Scientist: The target is a methyltransferase domain-containing protein from a Planctomycetota bacterium, with this sequence: MDDDGTSAYAWPAGDRLVRELGVVVRCAGASVCDLGCGRGALGLAALSAGARSVAFADLNASALALARQQVTERGYAARATFHHHRWGSAIPGTPYEIILGGDILYRPECFADLMTTIRASLAANGCCVLSDPRTRLEEDLPLLAAGRGLSWNRTRRGDLTVITLTATVSGDPSQSVLP

The starting design is a 77-residue minibinder: MSRRERRKIRRIERNLRDIEDNVDYGIDAIKYWLEKIKESGDENEVKEYGEFIEGSIKFIEIMVKDYLEEIEEILNE

Structure prediction before any mutation:
Amino acid sequence: MDDDGTSAYAWPAGDRLVRELGVVVRCAGASVCDLGCGRGALGLAALSAGARSVAFADLNASALALARQQVTERGYAARATFHHHRWGSAIPGTPYEIILGGDILYRPECFADLMTTIRASLAANGCCVLSDPRTRLEEDLPLLAAGRGLSWNRTRRGDLTVITLTATVSGDPSQSVLP
Amino acid sequence: MSRRERRKIRRIERNLRDIEDNVDYGIDAIKYWLEKIKESGDENEVKEYGEFIEGSIKFIEIMVKDYLEEIEEILNE
């Protein structure tokens, strides 16, 4: 996974997920990670929705600087951490009850490392919510997720594609994802 | 055709699909931000959405370049 200079821009799936965040997942009181955070729009939305804490993780240091600036300007600094992080290992501060990612599924060679990071970072009853409109993802990602002990589910809410991953355990997963 | 040659063909085919997927994504992003511009009455928003269009153009260029270079490397093996 390499910084290609595009993570500092905004992208449609992330922008749509920000707008629908409250109907997709309950962030209030939760530990949240904005994975591949870019400018930090998802993590900021989670903070505004009452998240207990948000970790902002990205490989792009310039994007993290923008996210930090936005967090500070909004008065959220006490509930935020920032991590320069390459996929393949747990995000510092693990575990997270909610992991969010928008528009991060554009390099298939990185998908195995991404699933490893999600599984390693997710709380036992936690939920990862991604959004990305690319339909070919159903050829690759469900198998990689299953190989990492993650369940895969994809739904649509109008123009928003919602991908939900949870740890495959014998018990019932948490009700963090809204029906 | 040999097993090695068959694997090279499959690798090239995957790269081509990745180009198509990412170009389609980049074009859809440009369309999304254009619609936001049409809806906006705020000059600062229009400038920002224009920057996001520039980002989408960069993305298309990078993805096409990266995957075509990979195909060229496969052909030279």
């Amino acid at each position: 996974m390499d910084d290609d200079g595009t993570s500092a821009y905004a992208w449609p799936a992330g922008d749509r997920l920000v707008r629908e965040l409250g109907v997709v997942v309950r962030c209030a009181g939760a530990s949240v990670c904005d994975l591949g955070c870019g400018r930090g729009a998802l993590g900021l939305a989670a903070l505004s929705a009452g998240a207990r804490s948000v970790a902002f993780a990205d490989l792009n240091a310039s994007a993290l600087a923008l996210a930090r600036q936005q967090v500070t300007e909004r008065g959220y600094a006490a509930r935020a951490t920032f991590h320069h992080h390459r996929w393949g290992s747990a995000i510092p501060g693990t575990p997270y009850e909610i992991i969010l990612g928008g528009d991060i599924l554009y390099r298939p060679e990185c998908f195995a490392d991404l699933m490893t990071t999600i599984r390693a970072s997710l709380a036992a009853n936690g939920c990862c919510v991604l959004s990305d409109p690319r339909t070919r993802l159903e050829e690759d990602l469900p198998l990689l997720a299953a190989g990492r002990g993650l369940s895969w589910n994809r739904t649509r809410r109008g123009d928003l594609t919602v991908i939900t991953l949870t740890a495959t355990v014998s018990g019932d997963p948490s009700q963090s994802v809204l029906p | 055709m040999s097993r090695r040659e068959r694997r090279k063909i499959r690798r090239i085919e995957r790269n081509l699909r990745d180009i198509e997927d990412n170009v389609d994504y980049g074009i859809d992003a440009i369309k999304y931000w254009l619609e936001k511009i049409k809806e906006s009455g705020d000059e600062n928003e229009v400038k920002e959405y224009g920057e996001f269009i520039e980002g989408s153009i960069k993305f298309i260029e990078i993805m096409v370049k990266d995957y075509l270079e990979e195909i060229e490397e496969i052909l030279n093996e």

How does it sit?

Colleague: It binds through two helices in the model. Helix 1 runs from the target's R134 and R136, past D103, to P12 and D15. Helix 2 lies against the target's Y9, R39, Y106 and R107, and both helices reach its W11. All structures and outcomes here are computer predictions, not measurements.

Scientist: What happens with Y25W and W33Y in helix 1, plus F52Y in helix 2?

Colleague: Predicted affinity decreases sharply. Originally, the binder's Y25 hydrogen-bonds to the target's D103, W33 bonds to its A10 backbone, and F52 rests against its Y9, A10 and R39. The candidate has no reliable placement. Aromatic rings differ in size and bonding geometry, but no single change can be blamed.

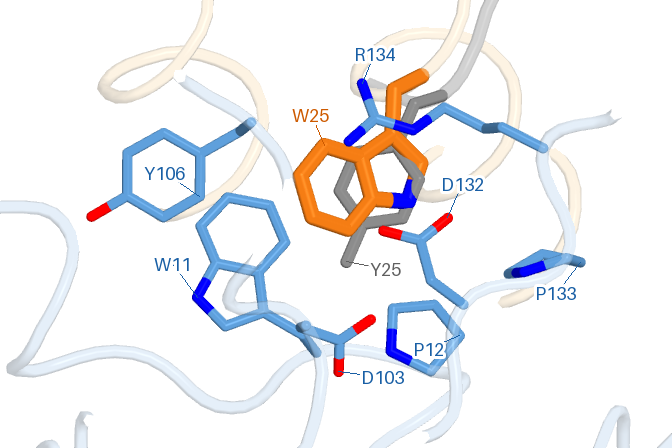
Y25W is shown near the target's W11, D103 and R134, with the old side chain gray, the new one orange and target residues blue. Each close-up shows one of several predicted models, with close polar atoms joined by dashes; the text follows the consensus of the predictions, so the two can differ.

Scientist: How about F52D, S56A and I74V, all in helix 2?

Colleague: Predicted binding stays about level, so the starting design remains the incumbent. The binder's D52 trades ring packing for a hydrogen bond to the target's A10 backbone and a salt bridge to its R39, while the binder's E48 loses its own bridge there. These may cancel out. Position 56 still touches the target's W11, and 74 has no lasting contact either way.

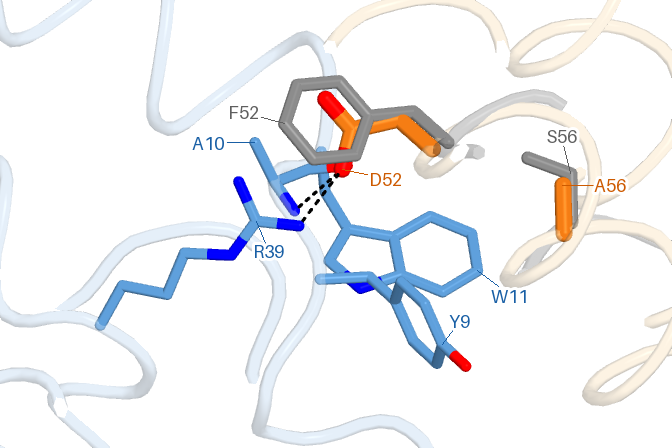
F52D and S56A are shown with the target's Y9, A10, W11 and R39.

Scientist: And D18E, in helix 1?

Colleague: It is predicted to be harmless, with no real gain. The longer acid keeps the contact with the target's P108 and the salt bridge to its R136. Nearby, the binder's R17 no longer sits close to that like charge, but its N22 loses a hydrogen bond to the target's Y106 backbone.

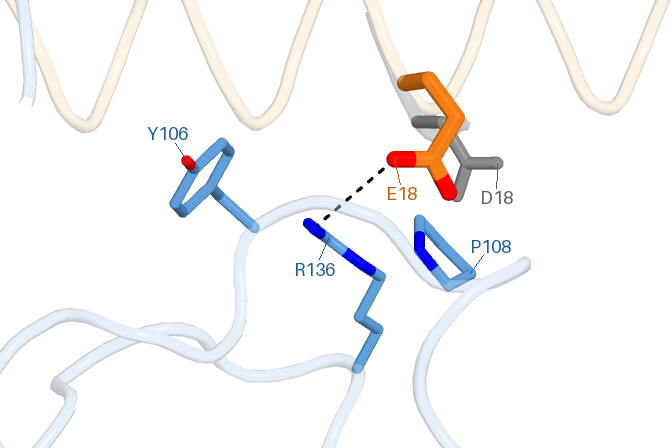
D18E is shown with the target's Y106, P108 and R136.

Scientist: What does Y32W do, farther along that helix?

Colleague: It is predicted to weaken binding. Tryptophan still meets the target's P12 and R16 but loses tyrosine's hydrogen bond to D15, and the binder's W33 loses its bond to the target's A10. New polar contacts from the binder's R17 and K58 apparently don't compensate. I infer that tyrosine's hydroxyl and smaller ring suit this spot.

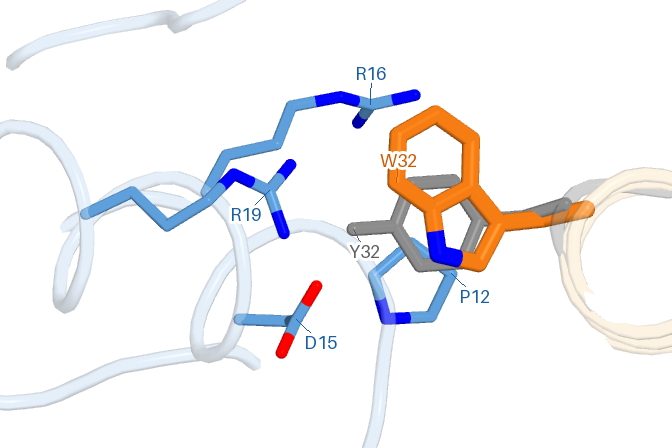
Y32W is shown with the target's P12, D15, R16 and R19.

Scientist: Suppose we combine Y32R with E51V and M63L in helix 2?

Colleague: That candidate is a far poorer predicted binder, and its position on the target is uncertain. In the incumbent, the binder's M63 lies against the target's Y106 and R107, while E51 only grazes its Y9. Arginine at 32 would bring positive charge near the target's R16 and R19, a possible but untested cause.

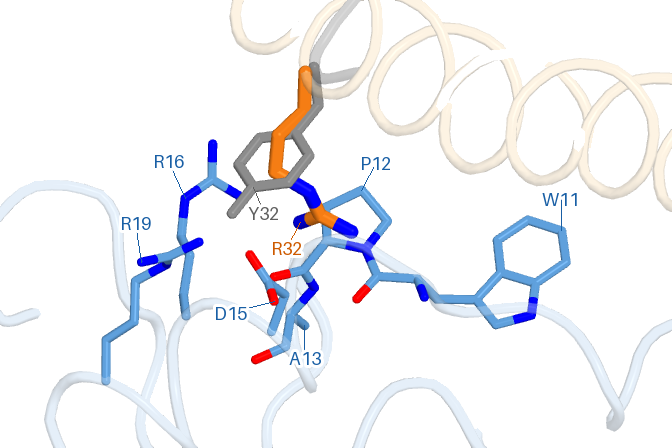
Y32R, overlaid on the earlier design's pose, is shown with the target's P12, D15, R16 and R19.

Scientist: What about Y25Q alone?

Colleague: It is expected to reduce affinity greatly. The binder's tyrosine nestles among the target's W11, D103, P133 and R134, and with glutamine no convincing complex emerges. Glutamine can hydrogen-bond but lacks a broad, rigid ring, which suggests that filling this site matters.

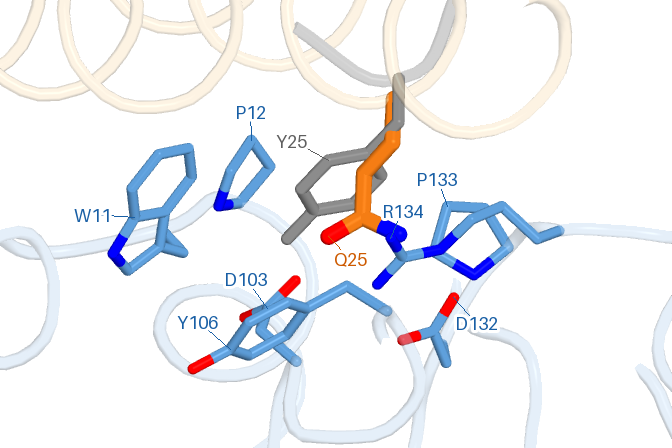
Y25Q, overlaid on the earlier design's pose, is shown with the target's W11, D103, P133 and R134.

Scientist: And F59E, in helix 2?

Colleague: Predicted affinity decreases. The binder's phenylalanine covers the target's T6, W11 and Y106, whereas glutamate reaches only W11. Helix 1 also loses contacts with the target's P108 and Y106 backbone. A charged group is probably a poor partner for this aromatic patch.

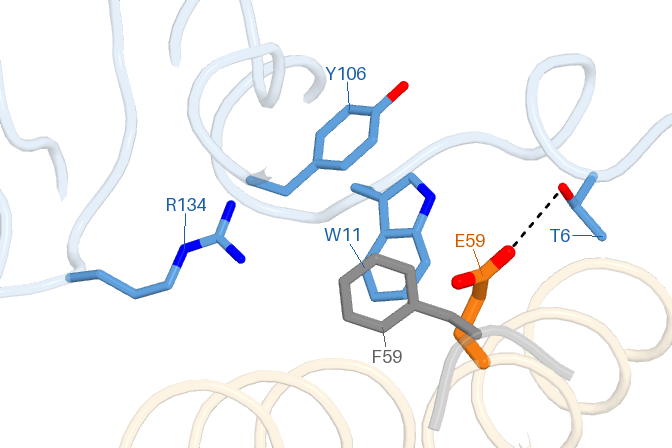
F59E is shown with the target's T6, W11 and Y106.

Scientist: How does D18Y fare?

Colleague: It is predicted to strengthen binding, and this candidate becomes the incumbent. Tyrosine gives up the salt bridge to the target's R136 but stays against P108, and aromatic rings often stack well on proline. The binder's D21 gains a hydrogen bond to the target's R136 backbone, while Y25 gains contact with its P12 and a bond to its A13 backbone. The benefit may come from how the whole helix settles.

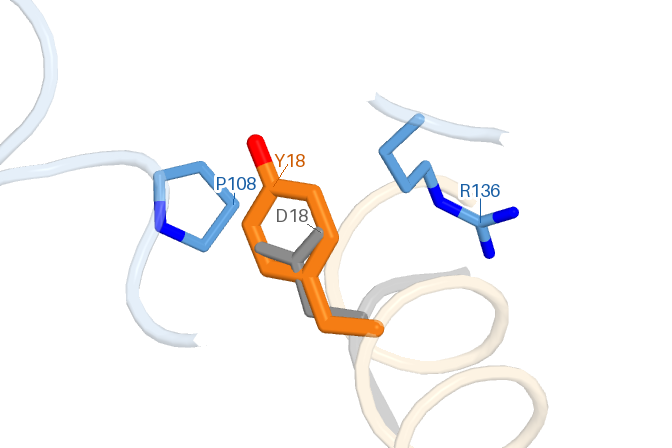
D18Y is shown with the target's P108 and R136.

Scientist: With Y18 in place, what does I62L do in helix 2?

Colleague: Predicted affinity is essentially unchanged, and the incumbent stands. Either of these similarly sized nonpolar side chains touches the target's D4. The binder's K58 gains a hydrogen bond to the target's Y9, while S56 loses touch with its W11.

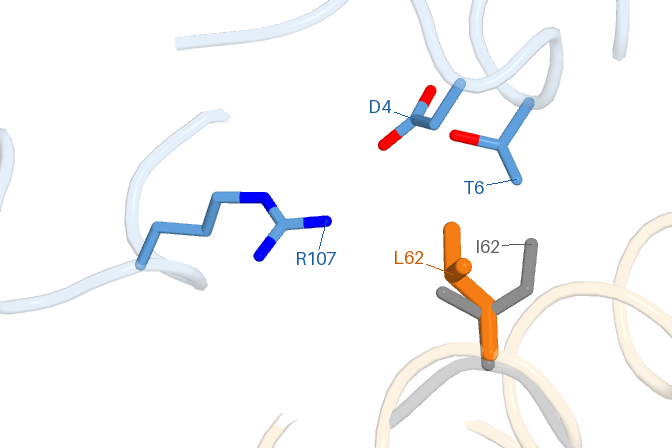
I62L is shown with the target's D4, T6 and R107.

Scientist: What about D21E and N22A in helix 1, with E48Q in helix 2?

Colleague: Together they are predicted to be very harmful. The binder's E21 keeps the salt bridge to the target's R136 but loses aspartate's bonds to the T135 and R136 backbone. Alanine at 22 cannot make asparagine's bonds to the target's R134 and Y106 backbone, and neutral Q48 forfeits the bridge to its R39. Short polar side chains may fit these loops closely, though the losses can't be separated.

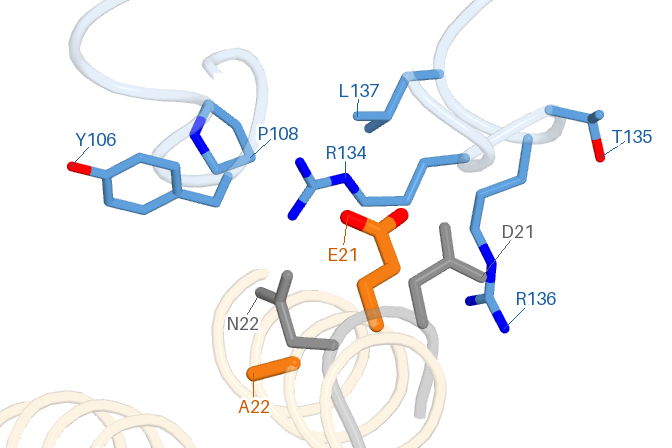
D21E and N22A are shown with the target's Y106, R134, T135 and R136.

Scientist: And Y18F?

Colleague: Removing the hydroxyl is expected to reduce affinity. Phenylalanine still meets the target's P108 and adds L137, but the binder's Y25 loses its bond to the target's A13 backbone. The Y18 hydroxyl has no evident partner in the incumbent, so the local contacts don't explain the preference.

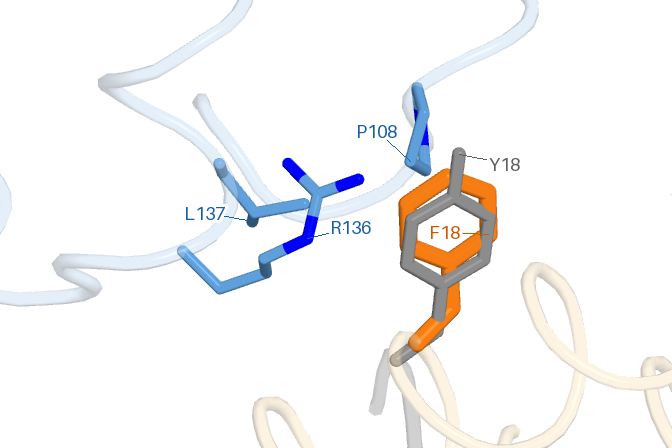
Y18F is shown with the target's P108, R136 and L137.

Scientist: What if L16M and R17Q in helix 1 accompany F59E?

Colleague: The result is a poorer predicted binder. The binder's position 16 has no stable contact either way, and Q17 touches the target's R136 as arginine did. E59 again loses the target's T6 and Y106, and despite new polar contacts with its D140 and R136, bonds to its Y106 and E109 disappear. Given its effect alone, F59E is the likeliest cause.

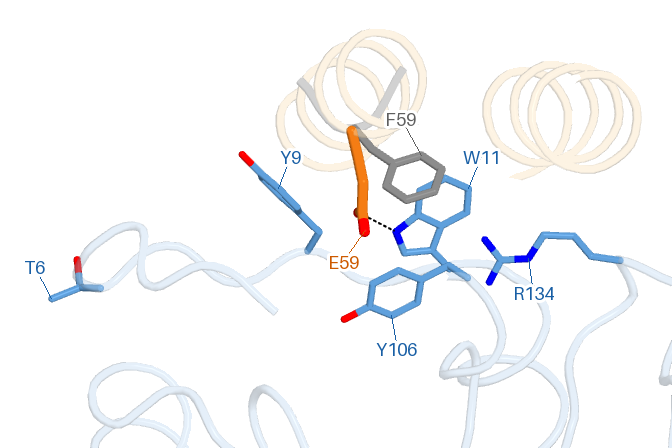
F59E is shown with the target's T6, Y9, W11 and Y106.

Scientist: How about S56A, K58F and I62L, all in helix 2?

Colleague: Predicted affinity increases, and all three are carried into a new incumbent. The binder's A56 now only brushes the target's W11, and L62 keeps the contact with its D4. Where K58 lay against the target's G5, F58 skims D4, G5, T6 and Y9. Such light contacts don't explain the gain. I62L was neutral alone, and alanine generally favors helices, but neither S56A nor K58F is tested separately.

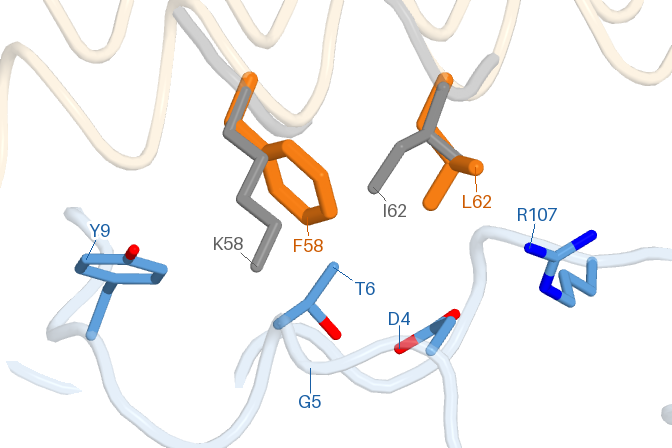
I62L and K58F are shown with the target's D4, G5, T6 and Y9.

Scientist: What follows from D24E in helix 1, with F52N and F59L?

Colleague: They are predicted to weaken binding substantially. The binder's E24 preserves the salt bridge to the target's R136. N52 bonds to the target's A10 backbone but leaves Y9 and R39, without the salt bridge that aspartate offered. L59 keeps the target's W11 but loses Y106. Removing both rings may leave helix 2 poorly supported.

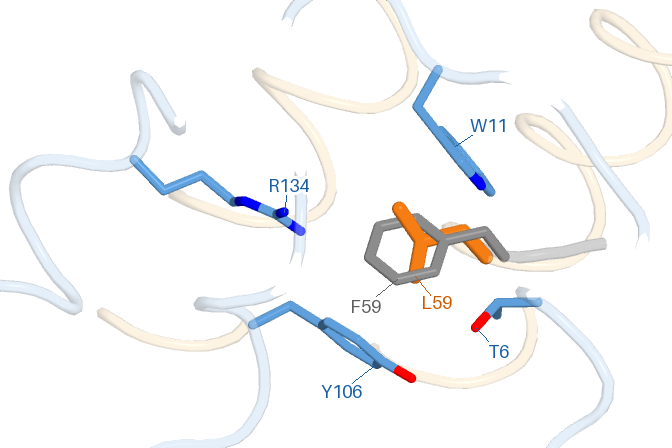
F59L is shown with the target's T6, W11 and Y106.

Scientist: And Y25D?

Colleague: Predicted affinity decreases steeply. Aspartate forms a salt bridge with the target's R134, but sits near the like-charged D132 and loses tyrosine's contacts with P12, A13, D103 and P133. As with glutamine, a smaller polar side chain seems unable to replace the ring.

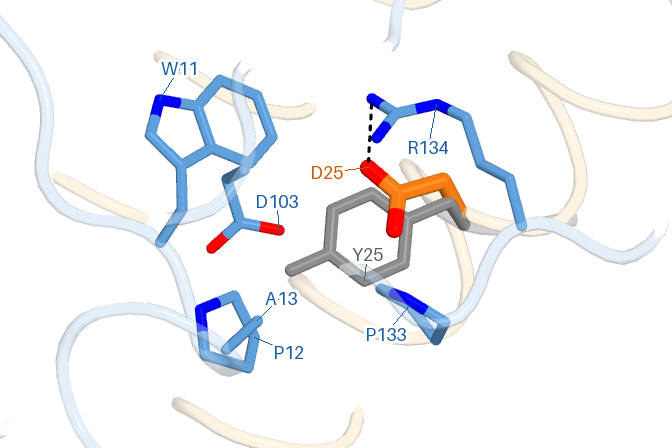
Y25D is shown with the target's P12, A13, D103, P133 and R134.

Scientist: What about Y25F, Y32P and F52G together?

Colleague: This combination is expected to reduce affinity markedly. The binder's F25 stays in its site but cannot hydrogen-bond to the target's D103 or A13. P32 retains only the target's P12, and G52 makes no lasting contact. Proline and glycine also tend to destabilize helices, so the cost of the missing hydroxyl at 25 is unknown.

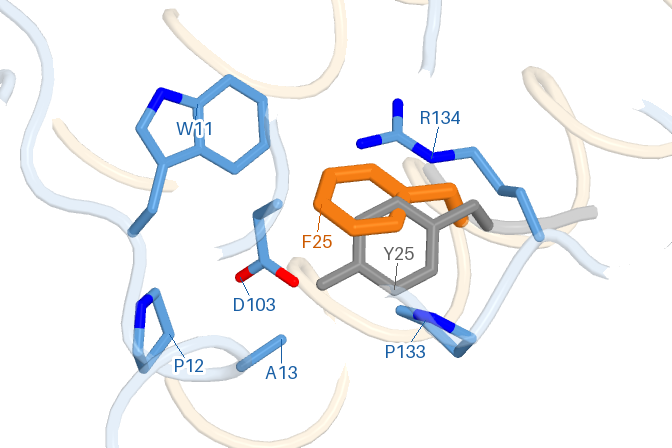
Y25F is shown with the target's W11, A13, D103, P133 and R134.

Scientist: Which design comes out best overall?

Colleague: The one carrying D18Y, S56A, K58F and I62L. It is a far better predicted binder than the start, with a confidently modelled interface. Its sequence is: MSRRERRKIRRIERNLRYIEDNVDYGIDAIKYWLEKIKESGDENEVKEYGEFIEGAIFFIELMVKDYLEEIEEILNE

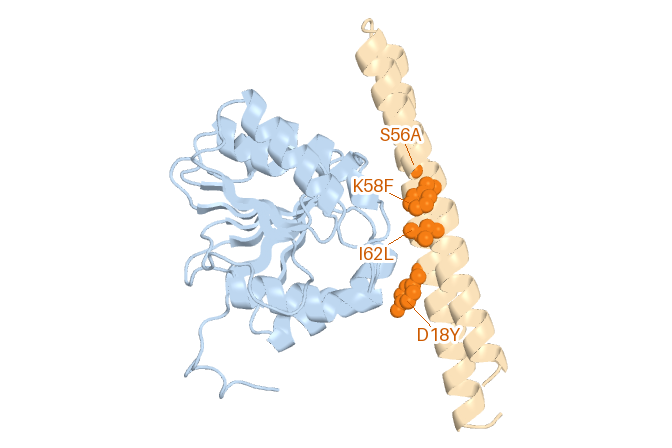
The final complex is shown with the target pale blue, the binder pale orange and side chains that differ from the start as orange spheres.

Scientist: So what does this target want from a binder?

Colleague: The predictions favor well-placed aromatic side chains. Binder position 25 wants tyrosine, filling the site by the target's P133 and R134 and bonding to D103. Tyrosine is also preferred at 32, by the target's D15, and at 18, against its P108. Phenylalanine suits 59, over the target's W11 and Y106.

With less certainty, since they change only in groups, the predictions favor keeping the binder's D21 and N22 for backbone hydrogen bonds, and W33 and F52 beside the target's A10, although aspartate at 52 is tolerated in one combination. A56, F58 and L62 are favored as a set.

They argue against small polar residues at 25, tryptophan at 32, phenylalanine at 18, glutamate at 59 and, tentatively, helix breakers in the interface. The target offers many arginines, but a salt bridge to one is no assured substitute for a ring that fits.